# Antibody variants against thiosulfate sulfurtransferase GlpE

The target was thiosulfate sulfurtransferase GlpE from Pasteurellaceae.

Target sequence: MTTDIATVTAQQAWQQVQDNQAVLLDIRDLKNFSYRHPPQAFHLTNQSYGEFLDRYDYDFPILVMCYHGVSSLNVAHFLIEQGFDHVASVQGGFEGWLRAGLPYESDLQSE

Starting antibody Fv, numbered sequentially along each chain: VH: QVQLVQSGAEVKKPGSSVKVSCKASGYTSKDVFYHWVRQAPGQGLEWMGEIFLLNDDTDYNQRFKGRVTITADESTSTAYMELSSLRSEDTAVYYCARQDPRDGNYFDIWGQGTLVTVSS VL: DIVMTQTPLSLSVTPGQPASISCRSSQSPLLNIGGSNPHWYLQKPGQSPQLLIYEGLFRFSGVPDRFSGSGSGTDFTLKISRVEAEDVGVYYCMQYSQSTYTFGQGTKLEIK

All structures and binding effects were predicted by a model, and experiments might show otherwise.

## 1. Heavy F52Y

The first trial added a hydroxyl to heavy Phe52, which rested against target Tyr35 and Leu108. The predicted effect of F52Y was to reduce binding relative to the starting design, which remained the template, the best design so far. Tyrosine kept both contacts, but heavy Gln99 lost its hydrogen bond to target Asn32, suggesting that accommodating the hydroxyl disturbed neighbouring interactions.

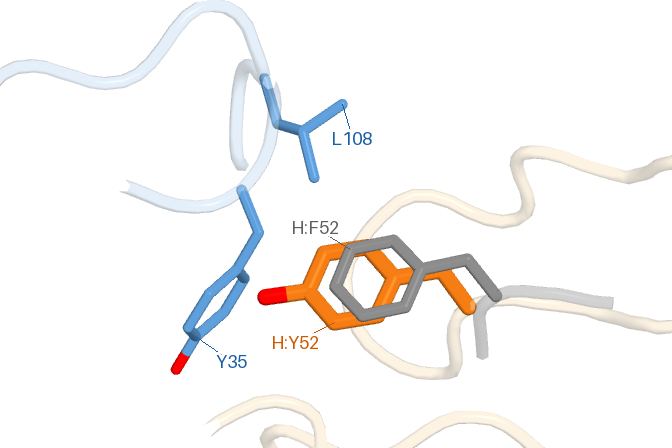
Heavy F52Y is shown with the old side chain in gray, the new one in orange, and target Tyr35 and Leu108 in blue. Only one of the repeated predictions is pictured each time, with dashes for its possible hydrogen bonds; only those that persist from model to model count as bonds in the text.

## 2. Light L31G

This swap removed the side chain of light Leu31, whose backbone hydrogen-bonded to target Asn46. The variant was predicted to match the template as a binder and was not carried forward. Glycine made no stable contact, but light Ile33 reached target Val75, possibly offsetting the loss.

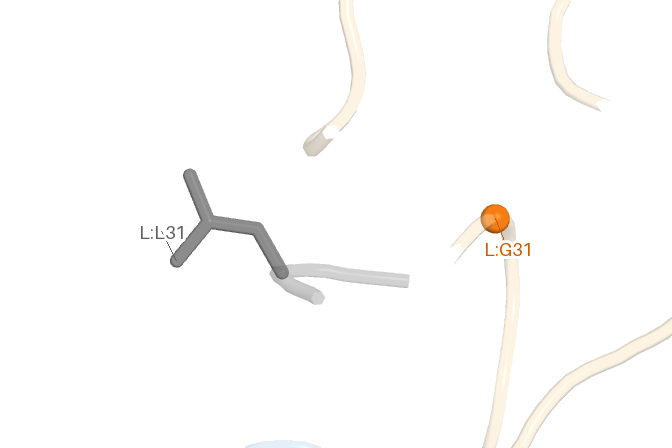
Light L31G is shown with the old binder overlaid on the new pose and no target residue near enough to draw.

## 3. Light E55G

Light Glu55, which lay against target His68, was replaced by glycine. If tested, E55G was expected to come out far behind the template, and it was discarded. The variant could not be placed reliably on the target, so its contacts offered no explanation. Glutamate may have supplied a favorable polar environment for the histidine or supported its own loop.

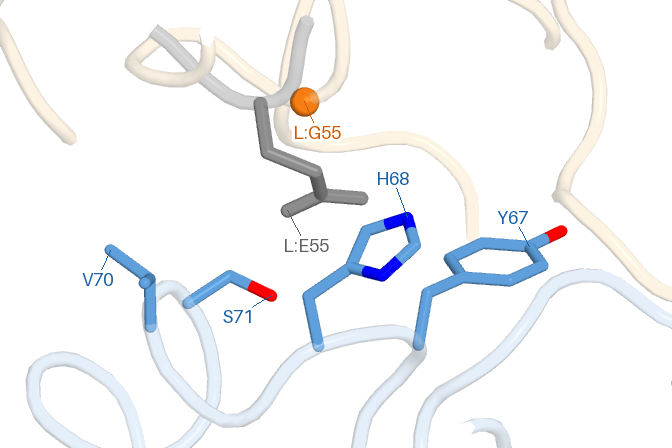
Light E55G is shown with target Tyr67, His68, Val70 and Ser71.

## 4. Light N37S

Light Asn37, which only grazed target Val70 and Ser71, was shortened to serine. The binder bearing N37S was modelled to hold the target about as well as the template, which was retained. Serine had no persistent target contact, so the original glancing contacts had probably contributed little.

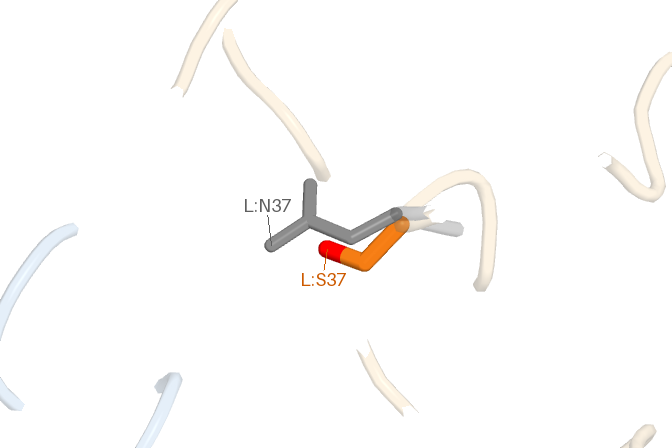
Light N37S is shown with the old binder superposed on the new pose and no target residue within drawing range.

## 5. Heavy D31F and light G34Y

Aromatic residues replaced both heavy Asp31, which touched and hydrogen-bonded to target Tyr35, and light Gly34, which formed backbone-to-backbone hydrogen bonds with target Ile27 and Asp29. Together, the swaps sharply reduced predicted binding, and neither was kept. No dependable bound arrangement emerged. Tyrosine may have been too bulky where the backbones met, and phenylalanine could not supply aspartate's hydrogen bond, but the trial did not separate these effects.

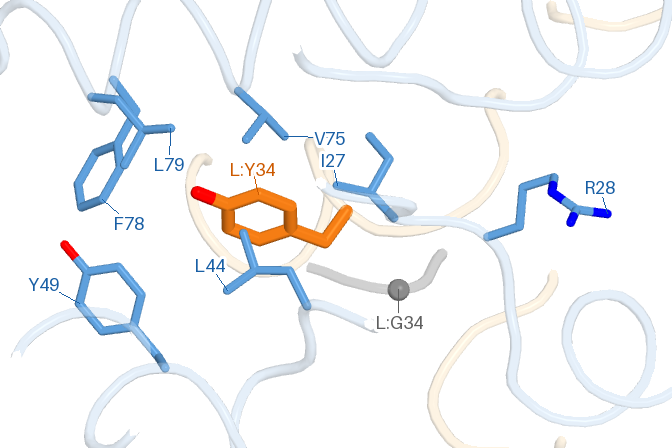
Light G34Y is overlaid on the earlier pose with target Ile27, Arg28, Leu44, Tyr49, Val75, Phe78 and Leu79.

## 6. Heavy F52N and light L30V

Heavy Phe52, beside target Tyr35 and Leu108, became asparagine, while light Leu30, against target Phe78, became valine. The template was predicted to be much the better binder and stayed in place. The variant's position on the target was uncertain. Both swaps reduced nonpolar surface, so weaker hydrophobic packing was plausible, although neither could be blamed individually.

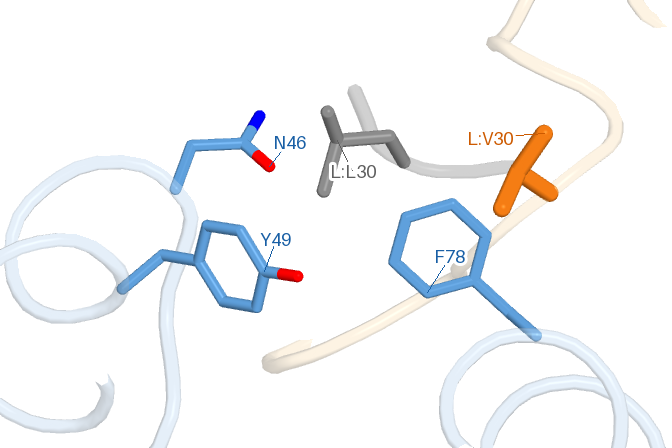
Light L30V is overlaid on the earlier pose with target Asn46, Tyr49 and Phe78.

## 7. Heavy D103N

This swap neutralized heavy Asp103, whose backbone hydrogen-bonded to target His68. D103N was expected to fall behind the template in a binding test and was dropped. Asparagine only brushed target Tyr67 and His68. Since the lost bond involved the backbone, the carboxylate may have helped indirectly by positioning the loop.

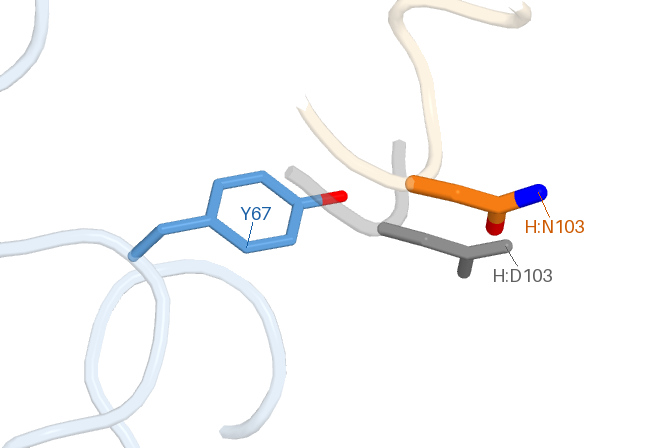
Heavy D103N is shown beside target Tyr67.

## 8. Light L30F

Light Leu30, in contact with target Phe78, was enlarged to phenylalanine. The antibody carrying L30F was predicted to bind about as well as the template, so leucine stayed. The new ring still met Phe78. Light Ile33 gained contacts with target Asn46 and Val75, while light Glu55 lost its contact with target His68. This patch apparently accepted either large hydrophobic side chain.

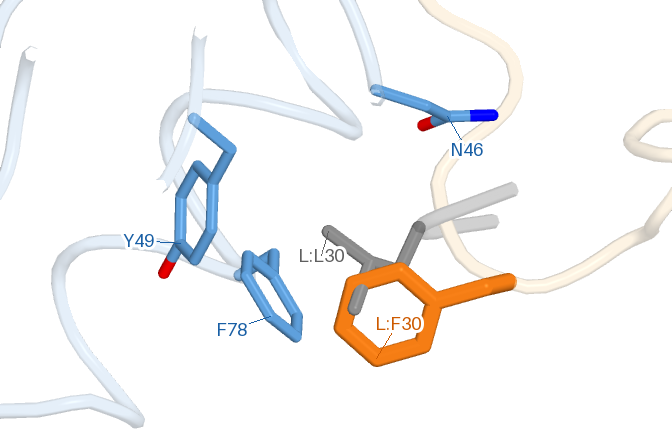
Light L30F is shown with target Asn46, Tyr49 and Phe78.

## 9. Light S36R and light L57F

Light Ser36, against target Tyr67, became arginine, and light Leu57, against target Val70, became phenylalanine. Their combined effect was to weaken computed binding, leaving the template unchanged. Arginine lost Tyr67 and only skimmed target Asn46, whereas phenylalanine retained Val70. Heavy Asp103 also approached target Glu95. Lost packing or repulsion between these acids could have contributed, but neither swap was tried alone.

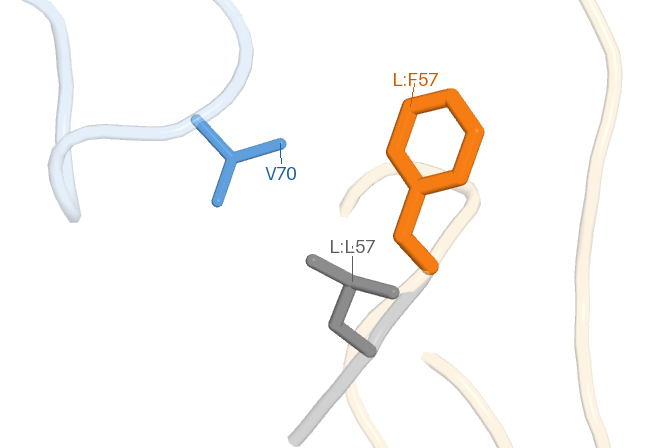
Light L57F is shown beside target Val70.

## 10. Light Y96G

Light Tyr96, which pressed against target Asp29, was reduced to glycine. The variant was predicted to outperform the template as a binder and replaced it. Glycine made no lasting target contact, but heavy Asp57 and Asp59 gained salt bridges to target Lys31. Hydrogen bonds from light Leu31 to target Asn46 and from light Tyr101 to target Lys31 disappeared. Removing the ring perhaps let this charged region settle closer to the heavy chain's acids.

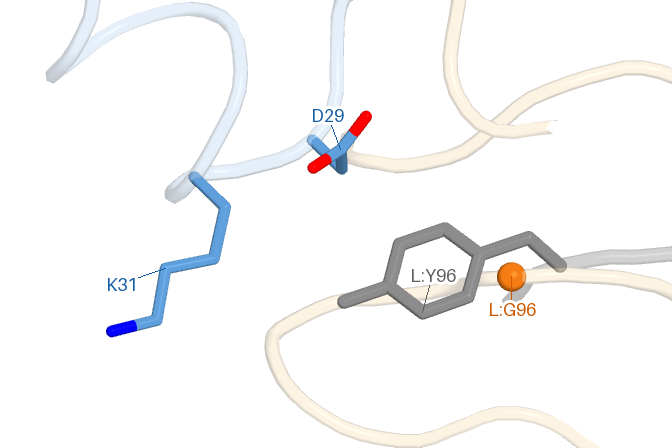
Light Y96G is shown with target Asp29 and Lys31.

## 11. Heavy P101I and light G34N

Heavy Pro101, against target Tyr35, became isoleucine, and light Gly34, whose backbone bonded to that of target Ile27, became asparagine. If tested, the pair was expected to come out ahead of the template, and both swaps were carried forward.

Isoleucine contacted target Asn32 as well as Tyr35. Asparagine hydrogen-bonded to the backbone of target Ile27, Arg28 and Leu44, nestled against Arg28, Asp29 and Thr45, and used its own backbone to bond with Asp29 and Tyr67. Elsewhere, heavy Gln99 and light Tyr101 gained hydrogen bonds to target Lys31, as did heavy Asn105 to target Asn32. Salt bridges were lost from heavy Asp31 to target Arg36 and from heavy Asp57 and Asp59 to target Lys31. A compact amide plausibly suited the exposed target backbone, although either swap could have produced the gain.

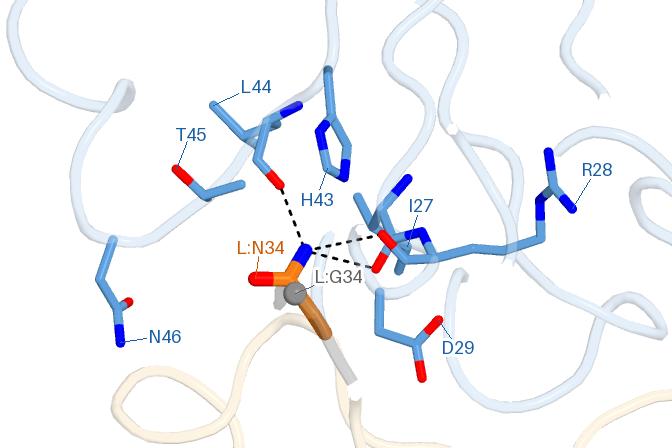
Light G34N is shown with target Ile27, Arg28, Asp29, His43, Leu44, Thr45 and Asn46.

## 12. Light I33M

Methionine replaced light Ile33, which lay across target Leu44, Thr45, Asn46 and Val75. The binder bearing I33M was modelled to adhere about as well as the template and was not adopted. Methionine kept only Leu44 and Thr45, suggesting some latitude in how a hydrophobic side chain covered this surface.

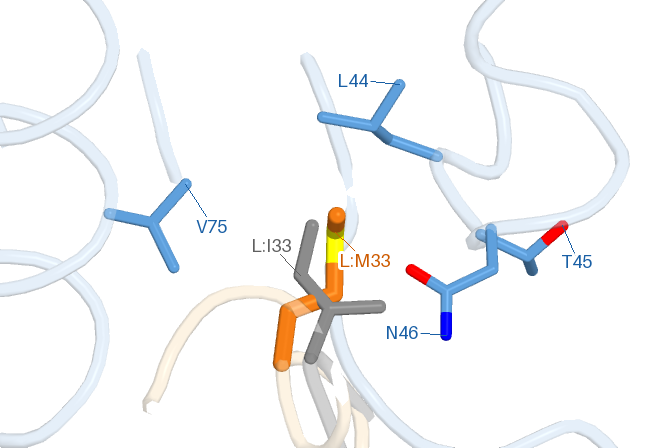
Light I33M is shown with target Leu44, Thr45, Asn46 and Val75.

## 13. Light G96K

Light Gly96, which lacked a stable target contact, became lysine. G96K strengthened predicted binding and entered the template. Lysine formed a salt bridge with target Asp29, and heavy Asp57 and Asp59 regained theirs with target Lys31. Heavy Gln99 lost its hydrogen bond to that residue, and light Ile33 left target Thr45 and Val75. A flexible, positive side chain probably complemented Asp29 better than either tyrosine's ring or the gap left by glycine.

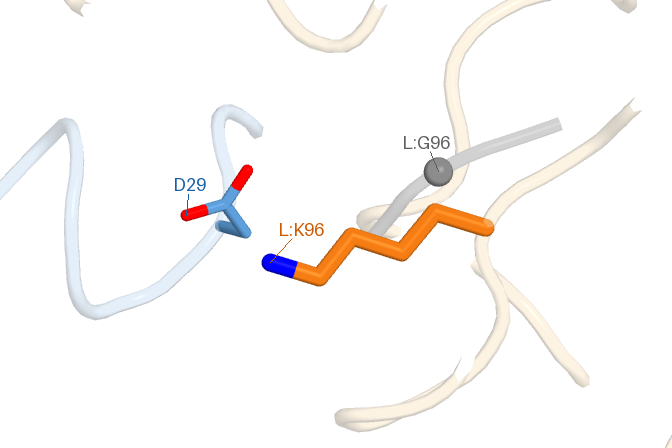
Light G96K is shown beside target Asp29.

## 14. Light E55W

Light Glu55, adjoining target His68, was exchanged for tryptophan. The template was predicted to be by far the better binder and was retained. Tryptophan contacted target Tyr67 and His68 and hydrogen-bonded to the latter, but light Tyr54 lost His68 and light Ile33 lost target Asn46. Because glycine had also fared badly, glutamate's charge or intermediate size probably mattered more than direct packing.

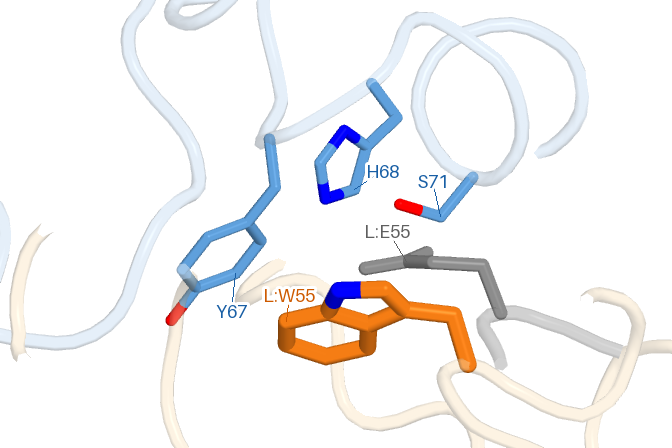
Light E55W is shown with target Tyr67, His68 and Ser71.

## The resulting design and the preferences of GlpE

The best design came from trial 13. It carried heavy P101I, light G34N and light Y96K, and was predicted to bind far better than the start.

Final sequence: VH: QVQLVQSGAEVKKPGSSVKVSCKASGYTSKDVFYHWVRQAPGQGLEWMGEIFLLNDDTDYNQRFKGRVTITADESTSTAYMELSSLRSEDTAVYYCARQDIRDGNYFDIWGQGTLVTVSS VL: DIVMTQTPLSLSVTPGQPASISCRSSQSPLLNINGSNPHWYLQKPGQSPQLLIYEGLFRFSGVPDRFSGSGSGTDFTLKISRVEAEDVGVYYCMQKSQSTYTFGQGTKLEIK

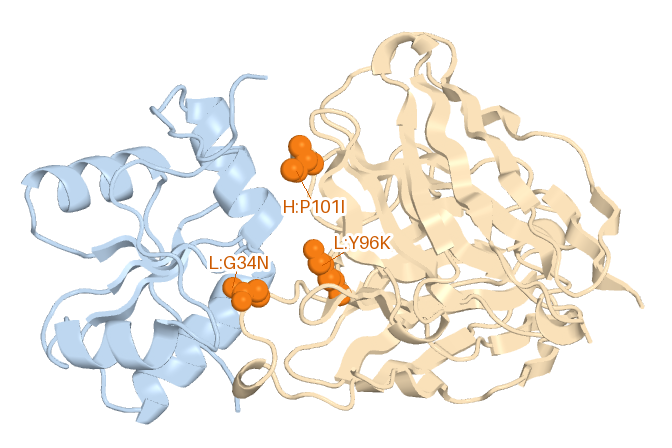
The final complex is shown with the target in pale blue, the binder in pale orange, and side chains differing from the start as orange spheres.

The predictions favored complementary charges: lysine at light 96 facing target Asp29, and acids at heavy 50, 57 and 59 around target Lys31. They also favored, as a pair, asparagine at light 34 against the target backbone and isoleucine at heavy 101 against target Asn32 and Tyr35. Phenylalanine was preferred at heavy 52 beside target Tyr35, as were glutamate at light 55 and aspartate at heavy 103 near target His68. Light 30 and 33 tolerated alternative large hydrophobic residues against target Phe78 and Leu44, respectively.

The predictions disfavored removing or greatly enlarging the side chain at light 55, neutralizing heavy 103, and adding a hydroxyl at heavy 52. Aromatics at heavy 31 and light 34, smaller residues at heavy 52 and light 30, and bulkier ones at light 36 and 57 were also unfavorable, though these were examined only in pairs.